Designing a helical minibinder against an Enterococcus DUF3958 protein

The target was a DUF3958 family protein from Enterococcus, possibly just one domain of it. The site was an almost entirely helical surface mixing aromatic and aliphatic side chains with charged ones. All structures and outcomes here were computational predictions, and none came from an experiment.

Target sequence: MDKIEKILAKRRNINEELFDCEQDERRLNDFSDFLAYHVHGSVVFIEELKENYQEGELFSLLEETSHRTKMASYQMMDELEDAHRSIKVEKAALTEKENELALEQRRLIIAEKENTLSNKYEVKDA

Starting binder, 65 residues in two helices: MDEEDVKRLEAIRKIYEEEFAEFRERMKKRAERSAKEMRKSLKKIEAKFNFVLALLERLEEALKK

The predicted pose of the binder on its target:
């Protein structure tokens, strides 16, 4: 009983970690969507500003800002994919550990059930 | 310099700061519990995002002149 109770606690902790992983995957996707939509819109706005400042130092700054912002956005999206891959690896490991604990719990329940049946017949005999 | 353009850039930068602050805080807790690879990726993202914020701030200063 104490052994089965420890397994249940471990399984609950793993399921909480799996839920956290899923929430963090959502956060990564939401931020990736933010970059794709809002950073792109910012780049478009900066390109439009070039029409107001078609020559000189300010035009060069607008061009540099637009280009570097776009490149940084792509690089961040690549890193978000790497972070997401790391969470997927963690989820797979947690799922495997959960499965192992589920099997161990089943074995212990079966063993306790057999012991209870043995005690039941013993009590009836006495 | 067009005051409206400066206001739009300032608004964009504020939106970026708010979104990244929320993202960074939530993912920082994961980074503390996660593998070294996750922490490395999040540090790179932070550095790139701060670089973008600096670019926007420099542009804002230039437009104010």

Each variant was made from the baseline, meaning the best design so far, and compared with it. Replacements always refer to the binder, and residues on the other side are marked as the target's.

The first variant was E19N+R30F, both in helix 1. Glu19 lay against target Phe34, while Arg30 packed on target Cys21, Asp24 and Ile87 and formed salt bridges with Asp24 and Glu90. The pair likely made the binder looser than the baseline. Asn19 kept its contact, and Phe30 still met target Asp24 and Ile87, but both salt bridges vanished. An uncharged ring was probably a poor partner for that acidic patch.

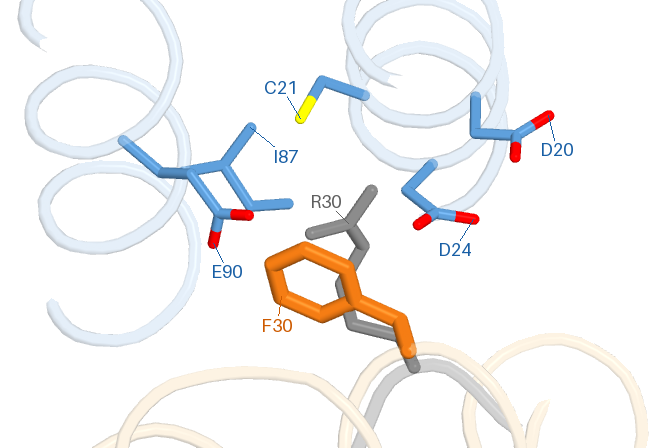
R30F near target Asp24, Ile87 and Glu90, with the old side chain gray, the new one orange and target residues blue. The close-ups each come from a single predicted structure, whose polar contacts are dashed; some don't hold up in repeat predictions, and the text doesn't count them.

L55F+L59F changed two leucines in helix 2. Leu55 rested on target Arg68, and Leu59 on target Ile46, Leu61 and Leu62. The bottom line was much poorer predicted binding. No reliable bound arrangement emerged, so there were no new contacts to inspect. The rings may have been too bulky where leucines had fitted.

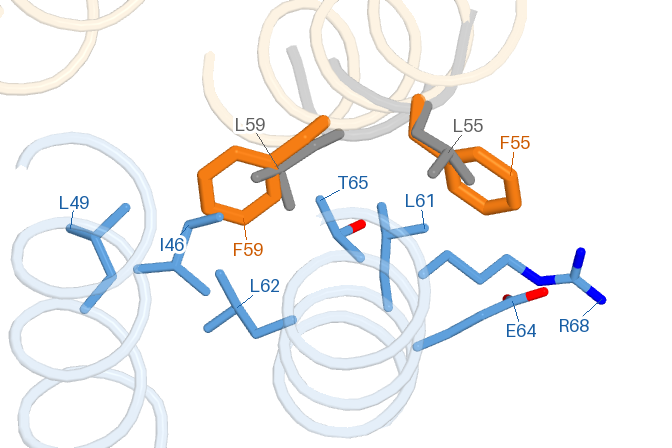
L55F and L59F with target Ile46, Leu61, Leu62 and Arg68.

Y16F+F49Y removed one hydroxyl and added another. Tyr16, in helix 1, packed on target Phe34 and Val39 and hydrogen bonded to target Ser42 and the His38 backbone. Phe49, in helix 2, touched target Phe31, Phe34 and Met76. Predicted affinity seemed to stay where it was, and the baseline was kept. Phe16 lost the hydrogen bonds but packed on target Phe34, His38 and Val39, while Tyr49 exchanged target Phe34 for Leu35. Unless the effects cancelled, those hydrogen bonds contributed little.

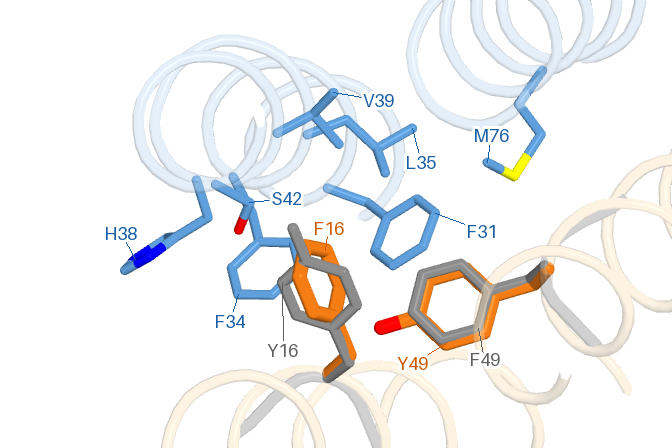
Y16F and F49Y with target Phe31, Phe34, Leu35, His38, Ser42 and Met76.

In R8F+K48D, the outgoing Arg8 of helix 1 lay on target Phe45, and Lys48 of helix 2 packed on target Gln75 and Met76, hydrogen bonding to the former. The computed verdict was detrimental. Phe8 stayed on target Phe45, but Asp48 lost target Gln75 and sat near target Glu79, whose polar links to binder Ser41 and Lys44 disappeared. Repulsion between the acids was a plausible cause, though R8F may have contributed.

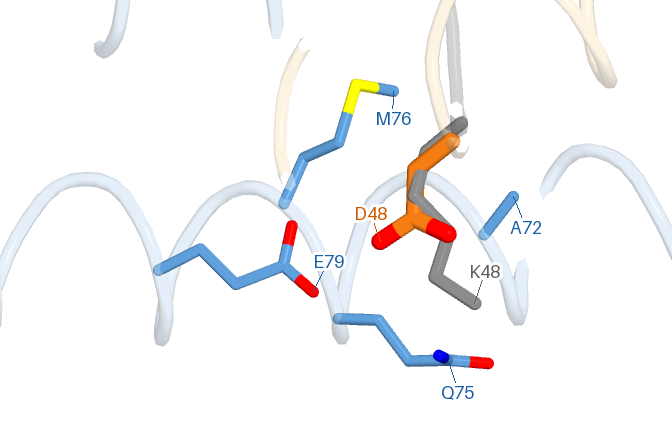
K48D beside target Gln75, Met76 and Glu79.

M27H+F49L replaced helix 1's Met27, which lay across target Asp24, Arg27 and Leu28, along with Phe49 on target Phe31, Phe34 and Met76. Affinity was estimated to be lower than the baseline's. His27 found no stable contact, and Leu49 no longer reached target Phe34. Histidine probably could not reproduce the packing of a flexible, nonpolar methionine.

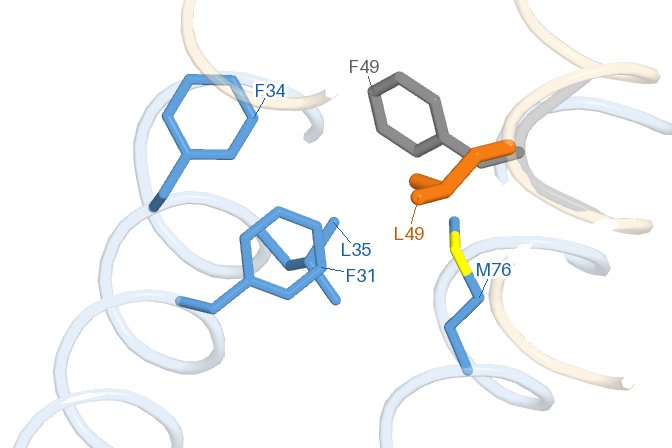
F49L with target Phe31, Phe34 and Met76.

Next came R26L+F51Y+V52I+L55Q. Arg26, in helix 1, sat against the like-charged target Arg27. In helix 2, Phe51 and Leu55 touched target Arg68, and Val52 touched target Thr69. The calculations indicated that this set disfavored complex formation. Leu26 removed the charge conflict, Tyr51 added target Ala72, Ile52 added target Ala72 and Ser73, and Gln55 hydrogen bonded to target Arg68. However, binder Met27, Ser41 and Phe49 each lost a contact, so the local gains may have come at the expense of the overall fit.

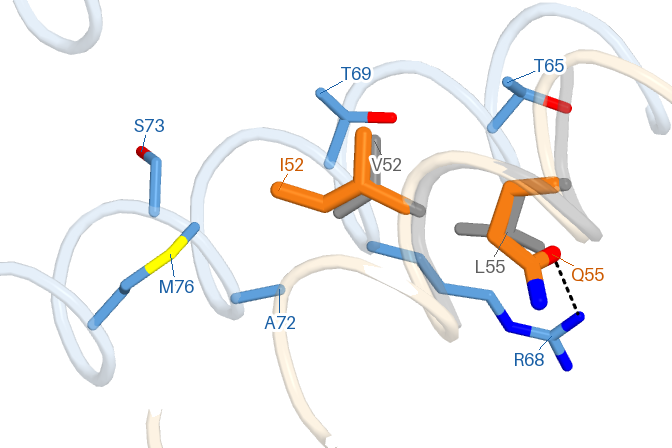
V52I and L55Q with target Arg68, Thr69, Ala72 and Ser73.

M27F+K44R altered Met27, on target Asp24, Arg27 and Leu28, and helix 2's Lys44, which formed a salt bridge with target Glu79. This likely gave a looser binder than the baseline. Both new residues kept the same partners, although binder Lys48 lost its hydrogen bond to target Gln75. The contacts offered little explanation.

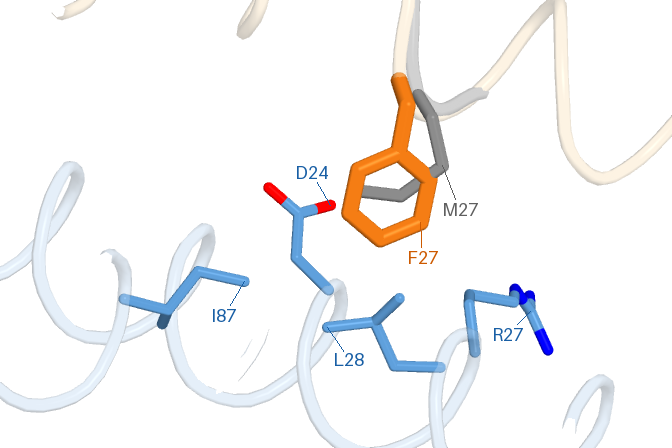
M27F against target Asp24, Arg27 and Leu28.

R26Q+K44N neutralized two positive residues, Arg26 beside target Arg27 and Lys44 paired with target Glu79. The bottom line was improved predicted binding, and this became the baseline. Gln26 still packed on target Arg27 without the repulsion, and Asn44 held target Glu79 through a hydrogen bond. Binder Asp5 also gained a hydrogen bond to target Tyr53. Charge relief may have helped, but the two replacements were not tested separately.

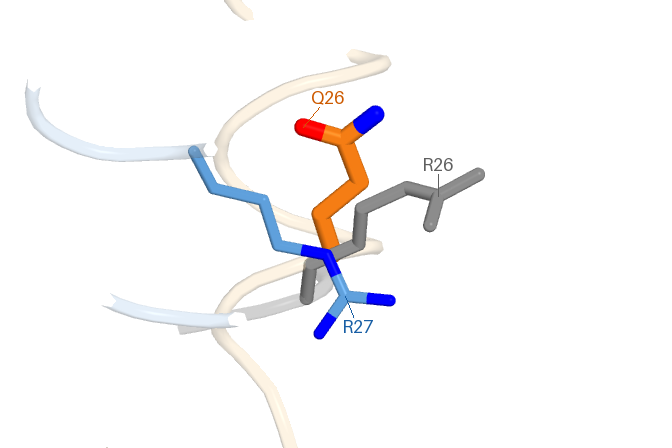
R26Q next to target Arg27.

R8K+M38F changed Arg8, on target Phe45, and helix 2's Met38, on target Ala83 and Ile87. The pair appeared to leave predicted affinity higher, and both replacements were carried forward. Lys8 and Phe38 kept the same partners, so the contacts did not reveal why. Perhaps the rigid ring covered the small nonpolar patch more snugly than methionine had.

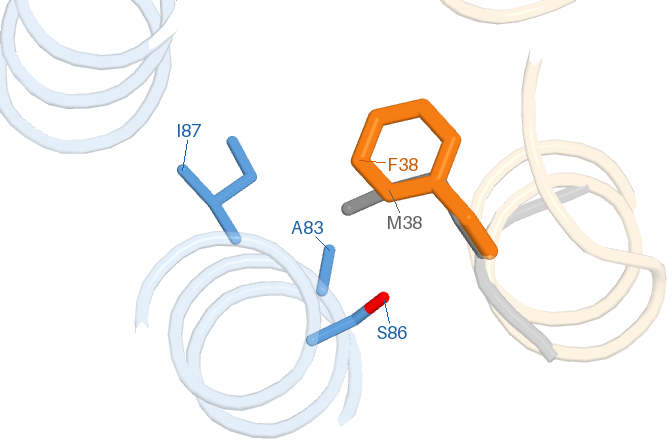
M38F over target Ala83, Ser86 and Ile87.

D2N+L9H involved Asp2, in the N-terminal loop and only grazing target Tyr53, and Leu9, packed on target Phe45 from helix 1. The computed verdict was strongly detrimental. Asn2 hydrogen bonded to target Tyr53 and His9 remained on target Phe45, while binder Ile12 lost a contact with target Ser42 and binder Ser41 lost its bond to target Glu79. A bulky polar ring may have fitted badly at position 9, but these shifts hardly explained so large a drop.

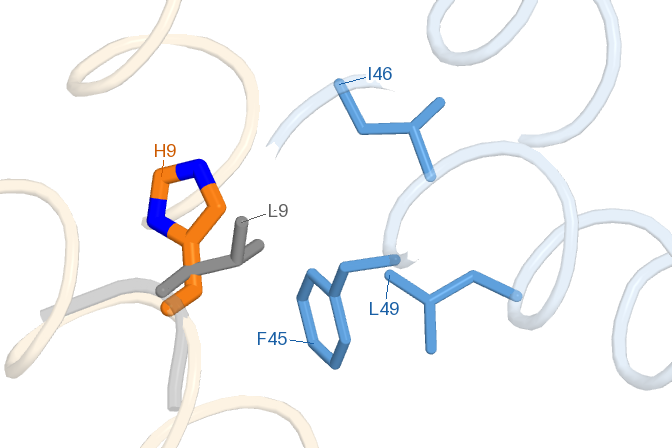
L9H with target Phe45, Ile46 and Leu49.

D5P+L9V replaced Asp5, which lay on target Leu49 near the start of helix 1, and Leu9 on target Phe45. Estimated affinity was close to the baseline's, and neither replacement was kept. Pro5 preserved the contact, while the shorter Val9 scarcely reached target Phe45. Close packing from position 9 therefore looked dispensable, and proline is often tolerated in a helix's first turn.

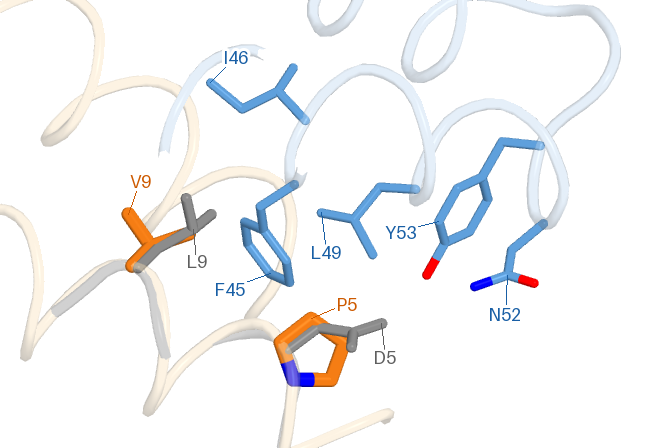
D5P and L9V with target Phe45 and Leu49.

F38M+K48F reverted Phe38, on target Ala83 and Ile87, and replaced Lys48, on target Gln75 and Met76. The calculations indicated that the pair disfavored complex formation. Met38 kept both partners and Phe48 added target Glu79, but binder Arg30 lost target Ile87 and binder Ile45 lost target Met76. This was consistent with phenylalanine suiting position 38, though a ring at 48 could equally have disturbed its neighbors.

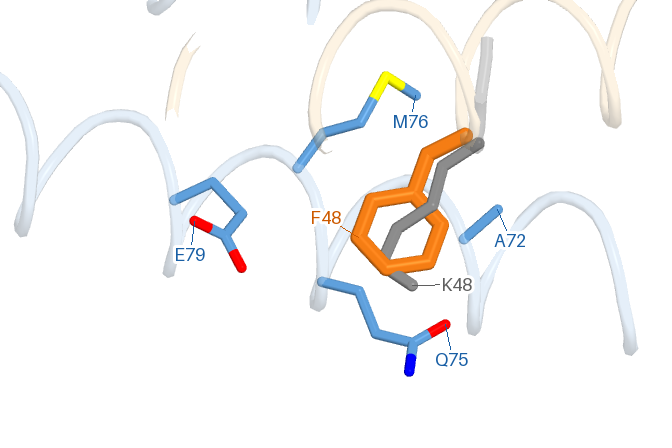
K48F with target Gln75, Met76 and Glu79.

In E10K+F20L+Q26R+F49V, helix 1's Glu10 had no lasting target contact, Phe20 touched target Phe31, Gln26 touched target Arg27, and Phe49 touched target Phe31, Phe34 and Met76. The set likely made the binder neither tighter nor looser, so the baseline stood. Lys10 stayed clear, Leu20 only brushed target Phe31, Val49 kept just target Met76, and Arg26 made a backbone hydrogen bond with target Arg27. Both rings thus seemed expendable, pointing to M27H in the earlier M27H+F49L loss. Arginine's harmless return also weakened the charge explanation at position 26.

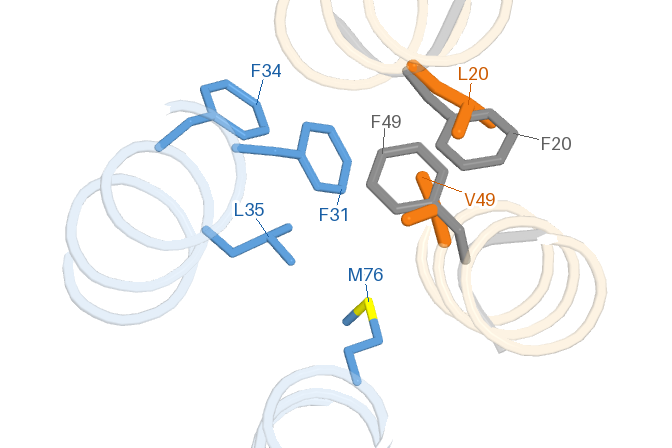
F20L and F49V with target Phe31, Phe34 and Met76.

I12E+N44S changed helix 1's Ile12, packed on target Ser42 and Phe45, and Asn44, which packed on and hydrogen bonded to target Glu79. The bottom line was poorer predicted binding. Glu12 hydrogen bonded to target Ser42 but abandoned Phe45, and Ser44 kept its hydrogen bond without the packing. Polar bonds apparently did not make up for the lost packing.

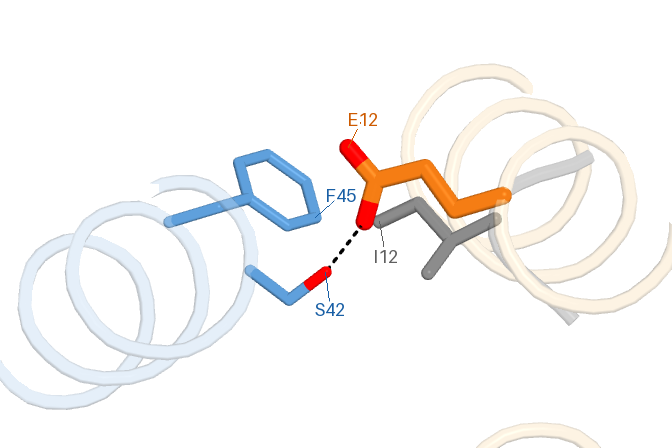
I12E beside target Ser42 and Phe45.

I45V+R58E altered two helix 2 residues. Ile45 packed on target Met76, Glu79 and Leu80, while Arg58 touched target Leu61 and formed a salt bridge with target Glu64. Predicted affinity seemed to remain where it was, and the baseline stayed. Val45 retained all three partners, whereas Glu58 lost the bridge and most of its contact. That ion pair was probably worth little, as is common for exposed ones.

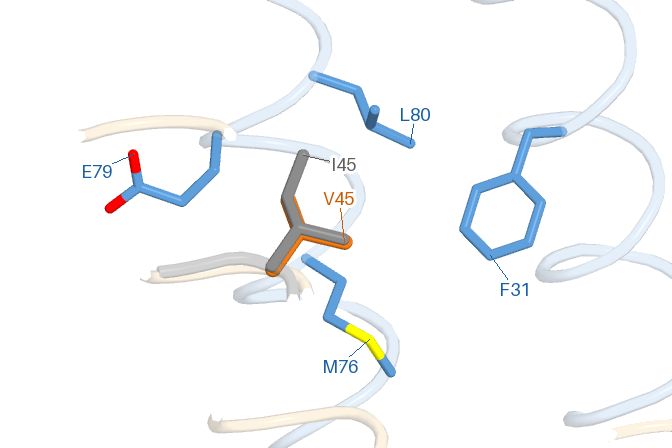
I45V among target Met76, Glu79 and Leu80.

N44H+V52F+L55F+A62I enlarged four helix 2 residues. Asn44 bonded to target Glu79, Val52 touched target Thr69, Leu55 touched target Arg68, and Ala62 skimmed target Leu58 and Leu61. The computed verdict was heavily detrimental. His44 and Phe52 kept their partners, Phe55 added target Glu64, and Ile62 packed on target Leu61. Elsewhere, binder Phe49 lost target Phe31 and binder Leu59 lost target Ile46, suggesting that the added bulk pushed the helix out of place.

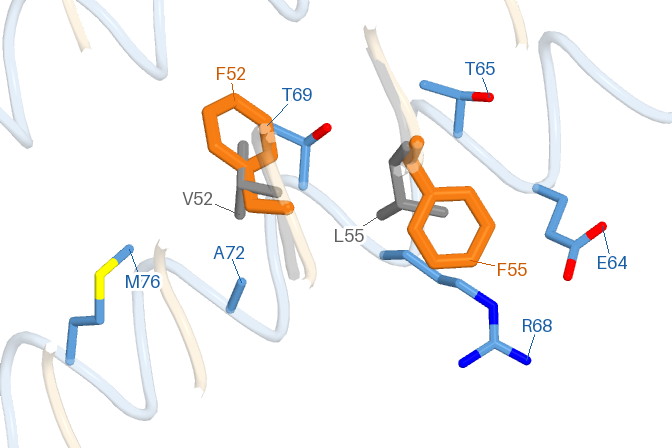
V52F and L55F with target Glu64, Arg68 and Thr69.

Y16I+Q26V+K48E+L55K replaced Tyr16, anchored on target Phe34, His38, Val39 and Ser42, together with Gln26 on target Arg27, Lys48 on target Gln75 and Met76, and Leu55 on target Arg68. Affinity was estimated to be far below the baseline's. Ile16 still packed but made no hydrogen bonds, and Val26 and Glu48 kept their partners. Lys55 took over target Glu64 from binder Arg58, while sitting near the positive target Arg68. That repulsion and the missing ring at 16 were both plausible causes.

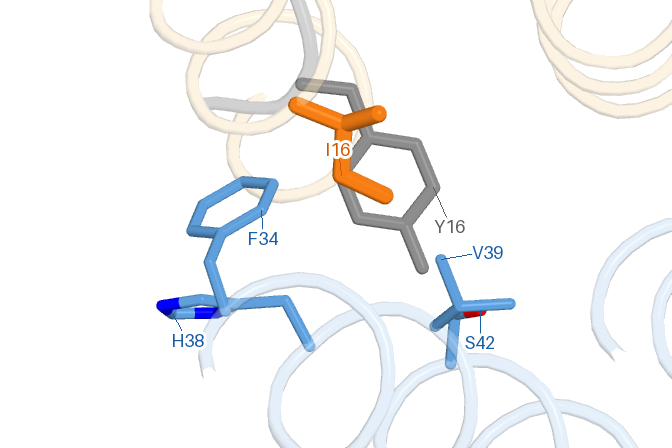
Y16I with target Phe34, His38, Val39 and Ser42.

F38W+R58Y changed Phe38, on target Ala83 and Ile87, and Arg58, on target Leu61 and Glu64. The calculations indicated that the pair strongly disfavored complex formation. Trp38 lost target Ile87, Tyr58 kept only target Leu61, and binder Phe23 lost target Leu80. Since R58E had given up the same salt bridge without evident cost, an oversized tryptophan was the likelier problem.

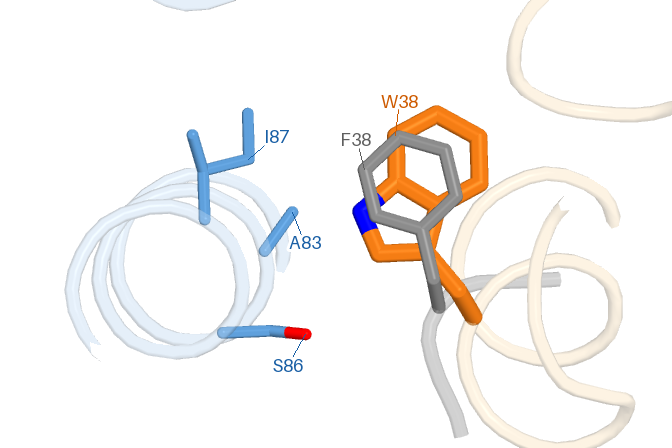
F38W with target Ala83, Ser86 and Ile87.

D5A+L9S+I15E+L56D replaced Asp5 on target Leu49, Leu9 on target Phe45, helix 1's Ile15 on target Phe34, and helix 2's Leu56, which lightly touched target Ile46 and Thr65. The set likely made the binder tighter, and it became the baseline. Ala5 and Asp56 made only glancing contacts, while Ser9 and Glu15 kept their partners. Binder Lys8 gained a salt bridge with target Glu48, Phe51 reached target Ala72, and Leu63 reached target Leu49, although Tyr16 lost some contacts. Smaller side chains may have let the helices settle differently, but no single replacement could be credited.

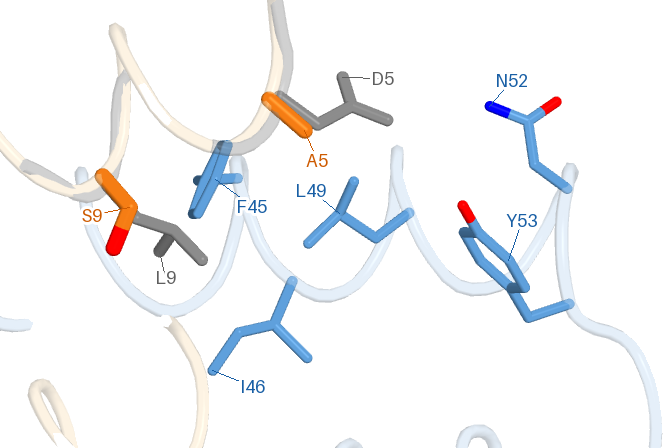
D5A and L9S with target Phe45, Leu49 and Tyr53.

That variant was the best overall, carrying D5A+R8K+L9S+I15E+R26Q+M38F+K44N+L56D. It was predicted to bind far better than the starting design, with a confidently modelled interface.

Final sequence: MDEEAVKKSEAIRKEYEEEFAEFREQMKKRAERSAKEFRKSLKNIEAKFNFVLALDERLEEALKK

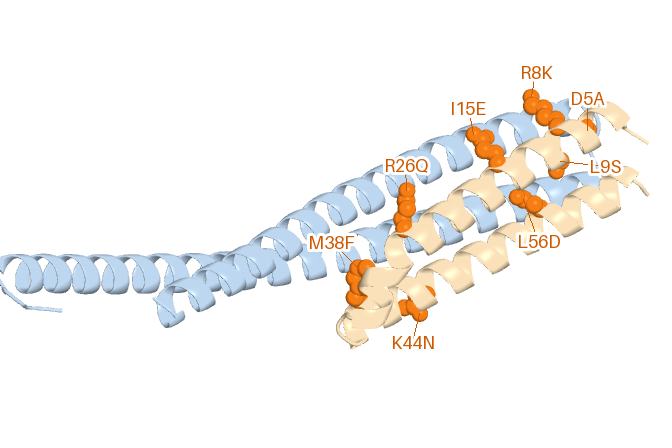
The final complex, with the target pale blue, the binder pale orange and side chains differing from the start shown as orange spheres.

Because replacements always came in groups, the lessons for individual positions remained inferences. On helix 1, the predictions favored nonpolar Ile12 on target Phe45, an aromatic residue at 16 on target Phe34 and His38, flexible Met27 across target Asp24, Arg27 and Leu28, and positive Arg30 between target Asp24 and Glu90. Phe23, on target Leu28, Phe31 and Leu80, was never varied. Small residues suited positions 5 and 9, and lysine at 8 could reach target Glu48.

On helix 2, they favored phenylalanine at 38 over target Ala83 and Ile87, asparagine at 44 for target Glu79, isoleucine or valine at 45 by target Leu80, and lysine at 48 by target Gln75. Modest aliphatic residues at 52, 55 and 59 suited the stretch from target Leu61 to Thr69. The rings at 20 and 49 and the salt bridge from 58 looked more negotiable.

The predictions argued against histidine at 9 or 27, acids at 12 or 48, tryptophan at 38, rings at 52, 55 or 59, and a positive charge facing target Arg68 from 55. Overall, they favored a close fit along both helices over added bulk or extra local contacts.